# Side-chain swaps in a nanobody against a DUF1934 protein

A phenylalanine stood out from a strand of the target, a DUF1934 domain-containing protein from Oscillospiraceae, amid a mix of polar, charged and nonpolar neighbours. The binder was a 112-residue nanobody. Nothing was measured at the bench: the structures were predicted, and each effect was judged from the modelled interface.

Target sequence: METNAWITLSGRQTVDGEDDNFELTTAGRYLKRDGRFYVSYEGSEITGYDNTTTTLKIKDDYVSMIRFENGGGASQMVFEANKQYTGIYRTPYGSLSVDVYTNEMRVDVDDSGGEVELDYFVQLNDSDPVRNNLHVYIRKVENQ

Starting nanobody: EVQLVESGGGLVQAGGSLRLSCVASGITFDDDNYAWYRQPPGNERDWVATIGILVIRYADSVKGRFTVSRDNAKNTLYLQMNSLEPEDTATYYCWDFKNDIWGQGTLVTVSS

Backbone model:
Amino acid sequence: METNAWITLSGRQTVDGEDDNFELTTAGRYLKRDGRFYVSYEGSEITGYDNTTTTLKIKDDYVSMIRFENGGGASQMVFEANKQYTGIYRTPYGSLSVDVYTNEMRVDVDDSGGEVELDYFVQLNDSDPVRNNLHVYIRKVENQ
Amino acid sequence: EVQLVESGGGLVQAGGSLRLSCVASGITFDDDNYAWYRQPPGNERDWVATIGILVIRYADSVKGRFTVSRDNAKNTLYLQMNSLEPEDTATYYCWDFKNDIWGQGTLVTVSS
Repeated sequence: METNAWITLSGRQTVDGEDDNFELTTAGRYLKRDGRFYVSYEGSEITGYDNTTTTLKIKDDYVSMIRFENGGGASQMVFEANKQYTGIYRTPYGSLSVDVYTNEMRVDVDDSGGEVELDYFVQLNDSDPVRNNLHVYIRKVENQ
Repeated sequence: EVQLVESGGGLVQAGGSLRLSCVASGITFDDDNYAWYRQPPGNERDWVATIGILVIRYADSVKGRFTVSRDNAKNTLYLQMNSLEPEDTATYYCWDFKNDIWGQGTLVTVSS
């Protein structure tokens, strides 16, 4: 499927009181299928995820994010407000699990695009949780 | 309950073609992500291709020669292999990312 949307990504990760921010607009793919919206985009060095493809599956207030890397590794996280899910990074050689707690989430998408906003914490084992804020703005391109 | 079964492997001459199938059962096939891997004799498993809803990625070594596809109605993943080379000789596995499940593999032998 060829790109049919512009995806604006804004992110902030807070570690030890220090913020690391990014903003990027990139071409992506957006479609509706079986009552769900799917958006995908290529990562870059600006986002810290170069050589990846990220797909969000959006159904009401339930968001699944999967990120594929070269070499076959992939990660998946699930977001639902005020809930904790196990996030997974998997390769043929092993898997790593993290706790993903979604503090707040907003989903407002339709056939022309919209936005997804995620405020969540990621925690590996007994380490301090890392707070993440991600805003995904989607604008489907009309071909004239 | 959850199973992946590969088929379609065999002996083929260099330059030939072969189509592998991976049939999934006991899972929700149409919203999951799958990959093909291969394990050459005496070596580790190498990534070949990945397919999801909006994602198709290939290893550099197979781009332009291999095509991954899926038929959701049949719960089947395909790998079409063209212009086969002796270096493509391996056991080919499909992998279900969501469930972390592998098939038993299907052997492809490419003779020179």

Numbering ran sequentially along each chain, with no antibody scheme. That phenylalanine, target F68, touched both CDR1 and CDR2. CDR3 lay against target R90, and the framework met target loops around G72 and P92. Each design was built on the reference, the best sequence so far, and compared with it.

## CDR2 and CDR3 along the target's strands

Design 1 swapped L to Y at position 54 in CDR2, which was predicted to loosen binding. The leucine had nestled among target R29, L31, Y38, V39 and S40. Tyrosine kept L31 and Y38 and hydrogen-bonded to target R33, but left the others. The ring probably fitted this spot less well.

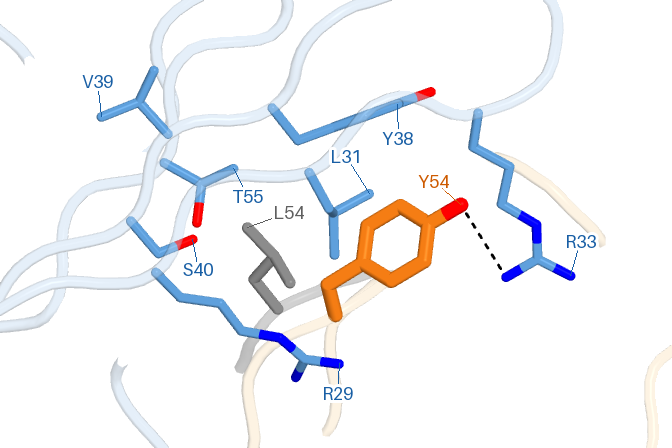
L to Y at position 54 near target R29, L31, R33 and Y38, with the old side chain gray, the new one orange and target residues blue. The close-ups each come from a single predicted structure, whose polar contacts are dashed; only those that persist from model to model count as bonds in the text.

Design 2, K to F at position 98 in CDR3, came out equivalent to the reference in predicted binding. The lysine had only grazed target R90. Phenylalanine lay against target I66 and Q76, and its backbone hydrogen-bonded to R90. These contacts brought no evident gain, and the swap was not kept.

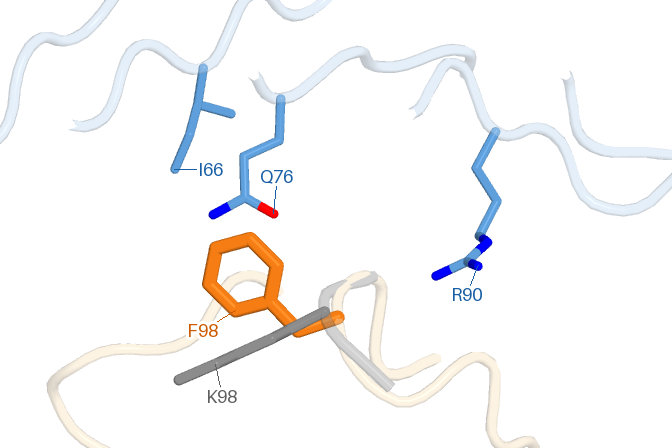
K to F at position 98, with target I66, Q76 and R90.

Design 3 combined I to F at position 53, K to G at 98 and D to F at 100, a set predicted to be highly detrimental. Binder F53 spread from target Y38 onto L31 and R33, while G98 remained marginal. Binder F100 touched target G94 instead of forming the aspartate's salt bridge with R90, and binder W95 also left that arginine. Losing the charge pair plausibly hurt, though no design tested it alone.

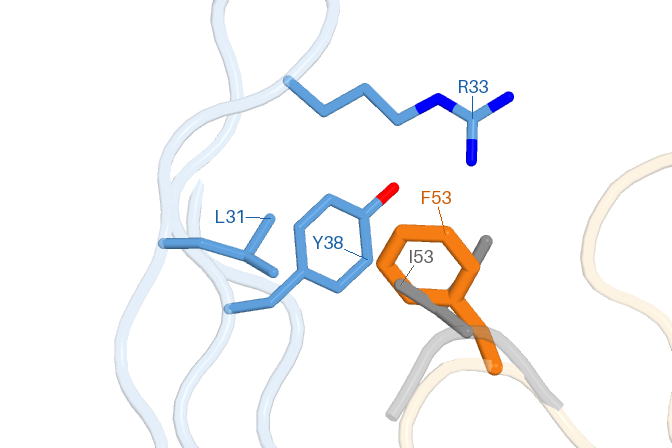
I to F at position 53, with target L31, R33 and Y38.

In design 4, with I to F at position 53 alone, the modelled interaction was weakened. The ring again reached target L31 and R33 as well as Y38, the isoleucine's partner. The wider contact did not explain the loss. The milder drop did suggest that the CDR3 swaps had added to the damage in design 3.

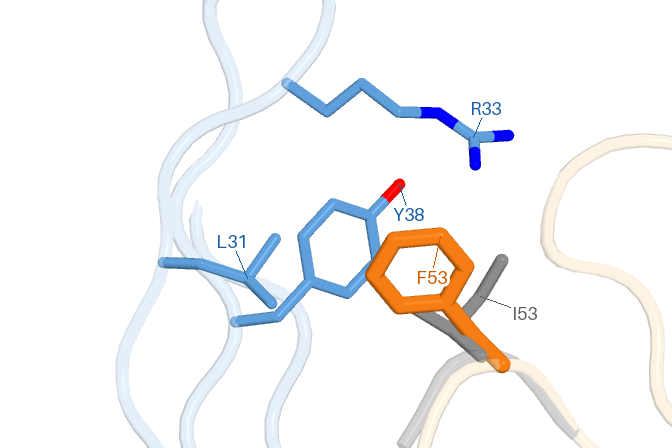
The single swap of I to F at position 53, beside target L31, R33 and Y38.

With T to L at position 50, L to N at 54 and R to L at 57, design 5 was expected to bind less tightly. Binder L50 stayed on target F68, and N54 gained hydrogen bonds to target R29 and S40. Binder L57 merely rested against target T53, where the arginine had hydrogen-bonded to T53 and N70 and paired with E42. That polar loss was a likely cost, but the three effects could not be separated.

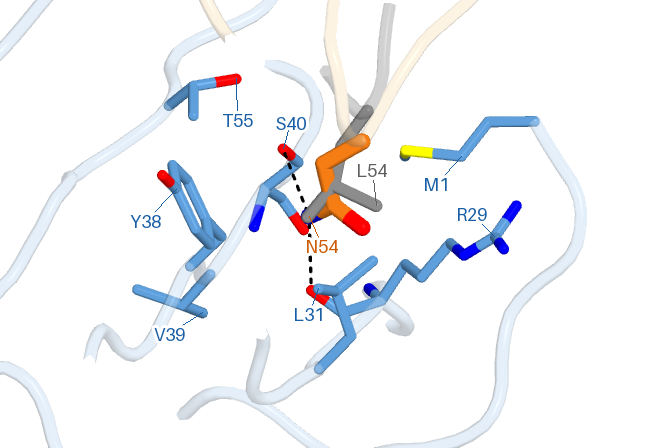
L to N at position 54, among target R29, L31, Y38 and S40.

Design 6, R to S at position 57, likely lost to the reference on binding. Serine made no lasting contact, so the salt bridge to target E42 and the hydrogen bonds to T53 and N70 disappeared. Binder V55 also came off target F68. The position seemed to need arginine's reach and hydrogen-bond donors.

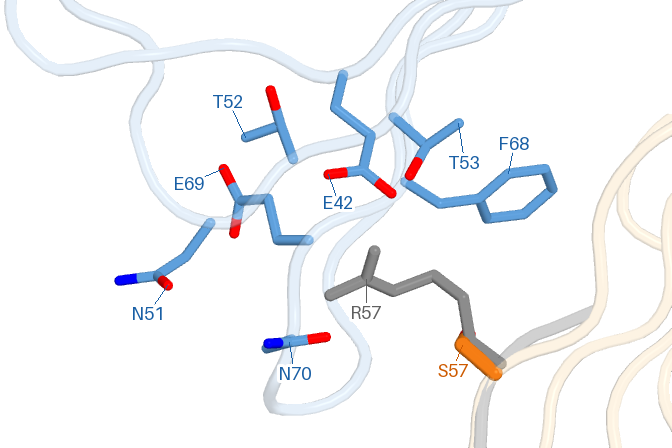
R to S at position 57, with target E42, T53, F68 and N70.

## CDR1 and CDR2 around target Y38 and F68

Design 7 swapped D to Y at position 31 in CDR1, which greatly loosened predicted binding. The aspartate had formed a salt bridge with target K57. The neutral tyrosine leaned on target R33 instead, the nanobody shifted, and binder V55 lost target F68. The charge pair had probably helped to hold the nanobody in position.

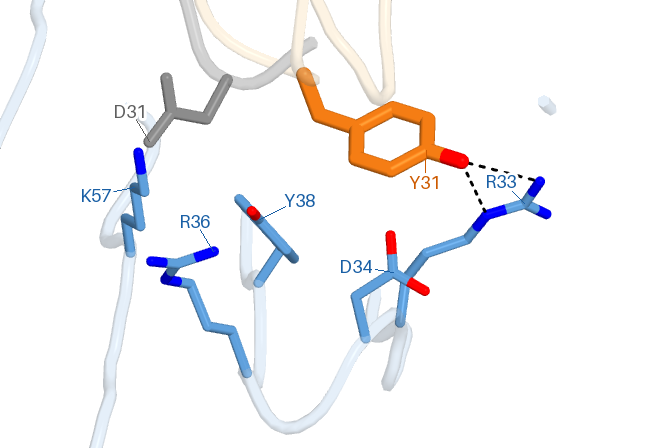
D to Y at position 31, with target R33, Y38 and K57.

Design 8, I to K at position 53, was far weaker than the reference in the prediction. Isoleucine had rested on target Y38, but with lysine the complex could not be placed reliably, leaving no new contacts to read. Repulsion from nearby target R33 was one possible cause.

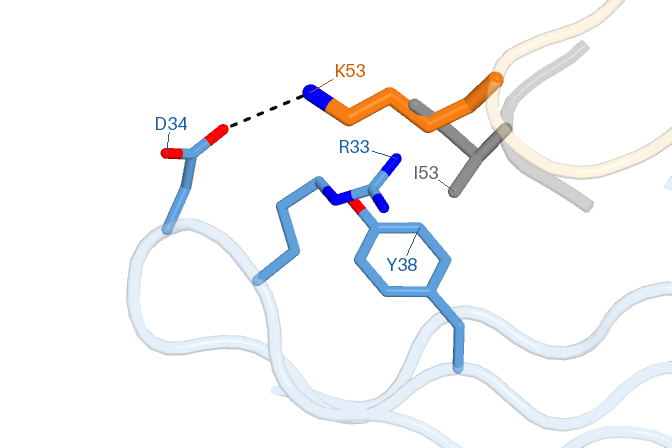
I to K at position 53, near target R33, D34 and Y38.

Design 9 brought together N to P at position 33, T to S at 50 and I to F at 53, and was predicted to be neutral. Binder P33 added target I66 to its contact with F68, S50 stayed on F68, and F53 again covered target L31, R33 and Y38. Since F53 alone had been unfavorable, one or both companion swaps apparently compensated. None was kept.

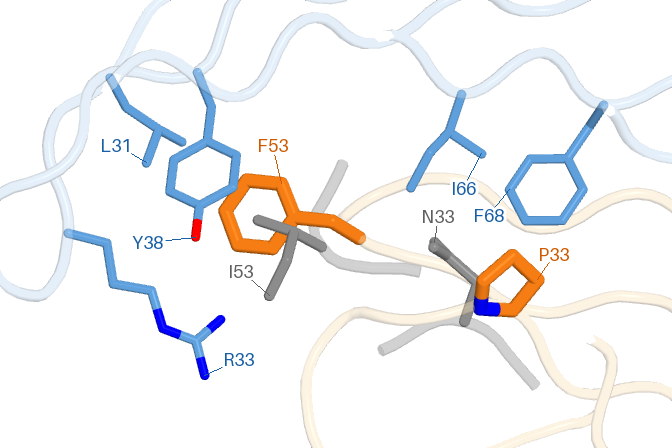
I to F at position 53 and N to P at 33, with target L31, R33, Y38, I66 and F68.

In design 10, with V to D at position 55, the modelled interaction was strengthened. Valine had touched target T53 and F68. Aspartate kept T53, formed a salt bridge with target R29 and hydrogen-bonded to S40. Giving those polar groups a complementary partner apparently outweighed the losses, which included the salt bridge from binder R57 to target E42. This design became the reference.

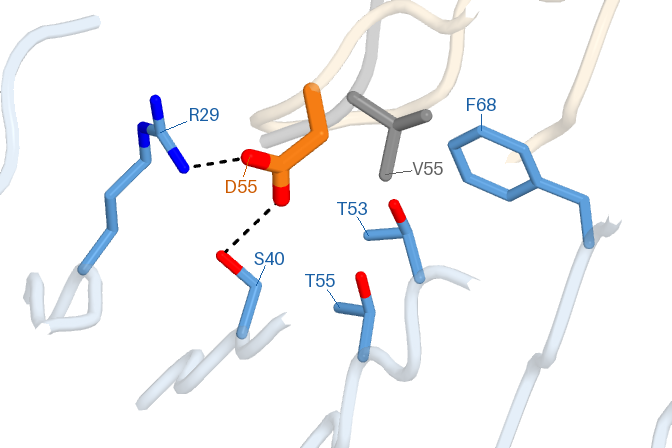
V to D at position 55, with target R29, S40, T53 and F68.

With G to V at position 52, design 11 was expected to bind about as tightly. Glycine had only brushed target F68, whereas valine reached target T55, I66 and F68. However, binder L54 lost target L31 and Y38, and binder D32 replaced D31 as the partner of target K57. Gains and losses may have cancelled, and the reference stood.

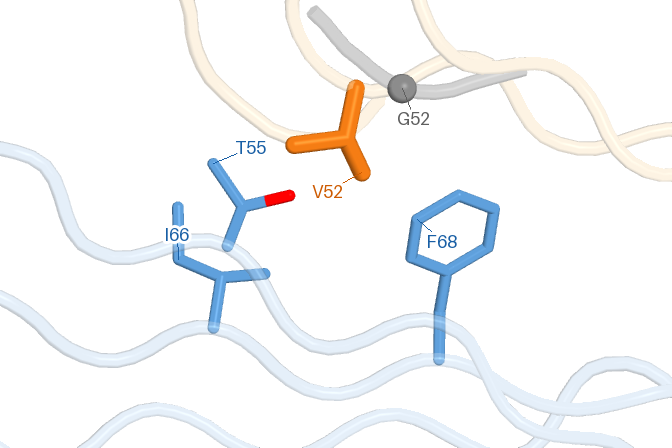
G to V at position 52, with target T55, I66 and F68.

Design 12, L to F at position 54, likely lost on binding by a wide margin. The ring kept the leucine's partners and added target M1, Y30, V39 and T55, but the nanobody moved. Binder framework residues Y37, R45 and W47 lost their contacts with target P92, Y93 and N70, respectively. Accommodating the ring seemed to cost more at a distance than it gained locally.

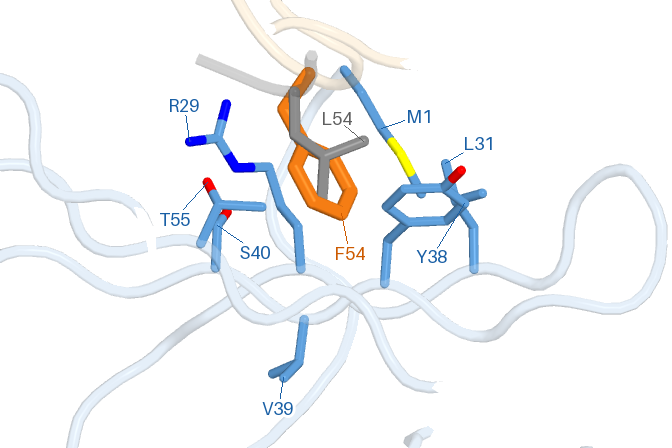
L to F at position 54, among target M1, R29, L31, Y38 and S40.

Design 13 swapped D to Y at position 31, L to P at 54 and D to E at 55, which sharply loosened predicted binding. No dependable arrangement of the complex emerged. The replaced residues had engaged target K57, the patch around L31, and R29 and S40. The tyrosine had already been damaging alone, so little could be concluded about the proline or glutamate.

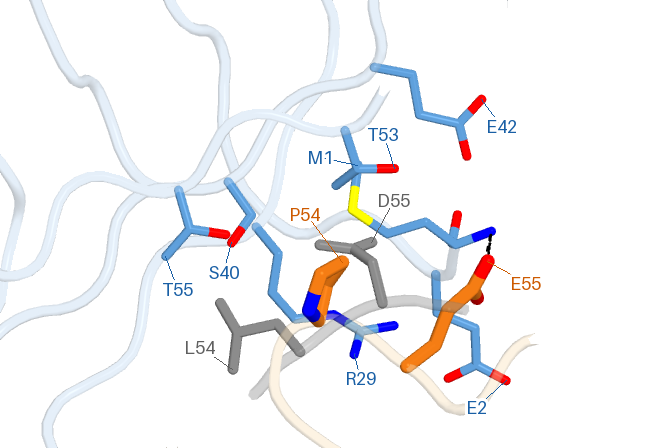
L to P at position 54 and D to E at 55, near target R29, S40, E42 and T53.

## The end of CDR2 and the target's N70 loop

Design 14, Y to D at position 58, was equivalent to the reference in predicted binding. Tyrosine had skimmed target N70, and aspartate found no regular partner. The position appeared too peripheral to matter much, and the swap was not carried forward.

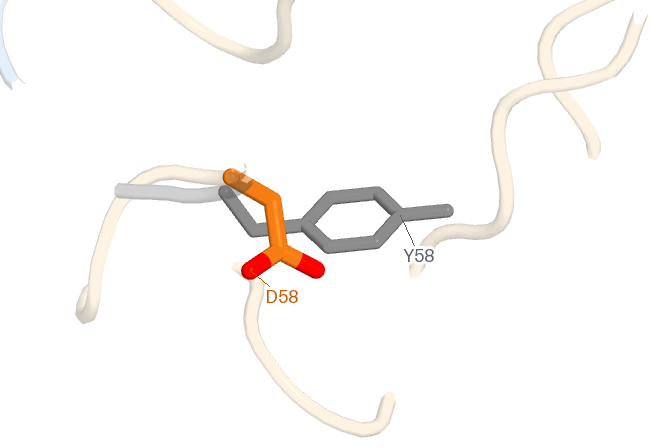
Y to D at position 58, with no target residue close enough to be drawn.

In design 15, Y in place of R at position 57 was predicted to be severely detrimental. In the reference, the arginine hydrogen-bonded to target T53, N70 and the backbone of N51 and T52, while lying along F68 and E69. Tyrosine kept only T53 and F68. Binder Y37 and R45 also lost their hold on target G72, P92 and Y93. Like serine, it apparently could not replace arginine's branching hydrogen bonds.

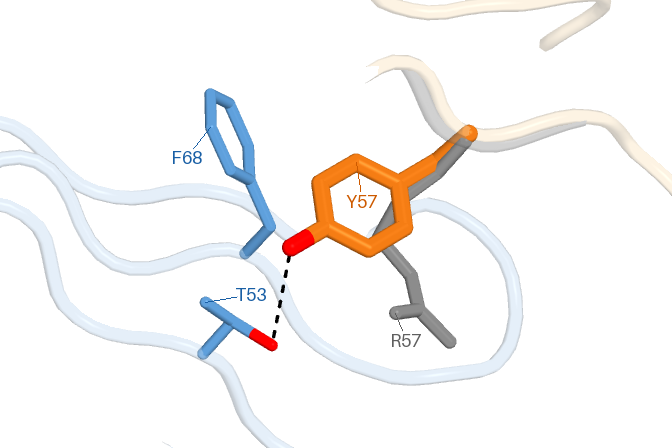
R to Y at position 57, with target T53 and F68 and the old binder laid onto the new pose.

## The strand surface from target L31 to Q76

In design 16, with I to R at position 53, the modelled interaction was greatly weakened. The isoleucine's contact with target Y38 gave way to contact with target R33, putting like charges side by side. Together with the lysine result, this suggested that the position did not tolerate positive charge.

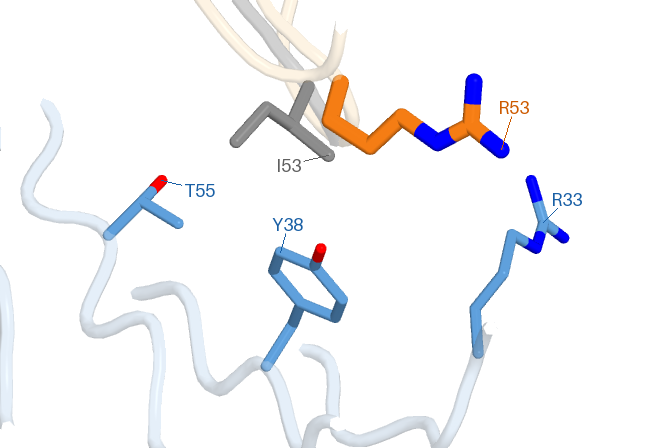
I to R at position 53, with target R33, Y38 and T55.

With N to L at position 33, L to V at 54 and K to F at 98, design 17 was expected to bind more tightly. Binder L33 touched target I66 as well as F68, a nonpolar pair suited to leucine. The smaller V54 kept target R29 and L31 but released Y38 and S40. Binder F98 added target I66 and Q76, though it had been neutral alone in the starting sequence. No single swap could be credited, and all three entered the new reference.

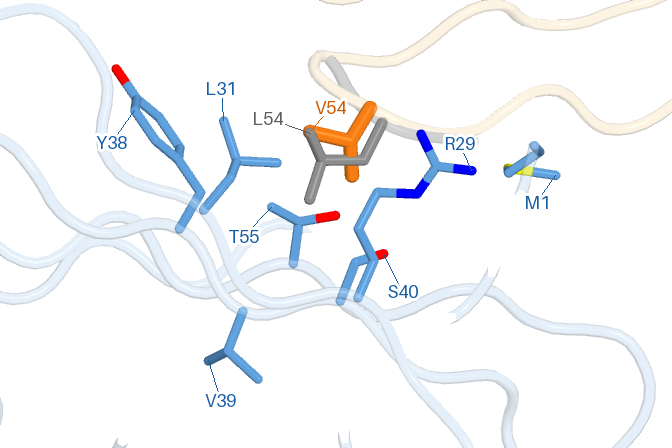
L to V at position 54, with target R29, L31, Y38 and S40.

Design 18, G to Y at position 52, likely won on binding. Where glycine had hardly met target F68, the ring lay against T55, I66 and F68. Binder I53 gained target L31, V54 exchanged target R29 for M1, and F98 lost target I66 and R90. Valine at 52 had reached the same residues without benefit, so the gain may have come from the broader ring or from the changed neighbours. The swap was kept.

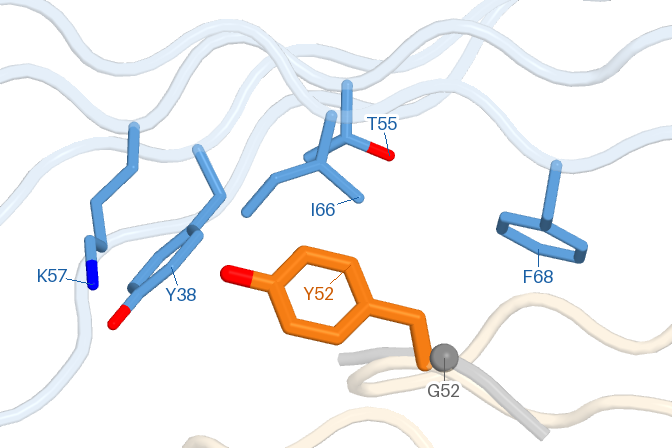
G to Y at position 52, with target T55, I66 and F68.

## The whole interface

Design 18 was the best overall, with a confidently modelled interface and predicted binding far stronger than at the start. It carried N to L at position 33, G to Y at 52, L to V at 54, V to D at 55 and K to F at 98.

Final nanobody: EVQLVESGGGLVQAGGSLRLSCVASGITFDDDLYAWYRQPPGNERDWVATIYIVDIRYADSVKGRFTVSRDNAKNTLYLQMNSLEPEDTATYYCWDFFNDIWGQGTLVTVSS

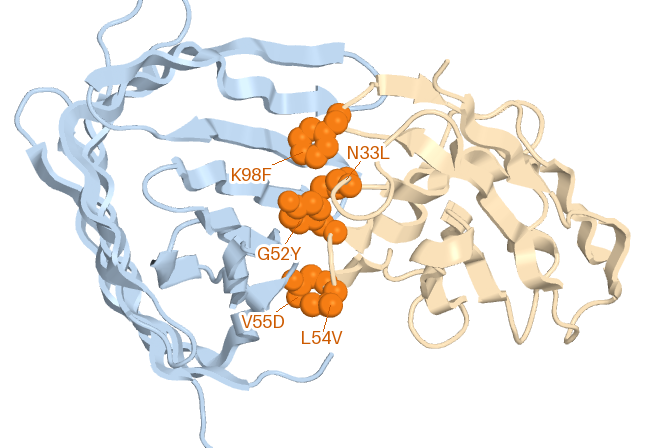
The final complex, with the target pale blue, the binder pale orange and the side chains that differed from the start as orange spheres.

The predictions favored a nonpolar centre ringed by matched charges. Binder Y52 covered target I66 and F68, with L33 alongside on F68, although the leucine was never tested alone. Around them, they favored aspartate at binder 31 for target K57, aspartate at 55 for target R29 and S40, and arginine at 57 for target E42, T53 and N70. Binder W95, F97 and D100 surrounded target R90, and framework Y37, R45, W47 and W102 held the target loops, though none of these was varied alone.

Near target L31 and Y38, the predictions favored modest aliphatic side chains: isoleucine at binder 53 and leucine or valine at 54. They disfavored positive charge at 53, aromatic rings at 54 or as a lone swap at 53, and replacing D31 or R57. Added contact was not enough by itself, and some of the largest predicted losses came when a bulky CDR2 swap was accompanied by the framework letting go of the target's loops.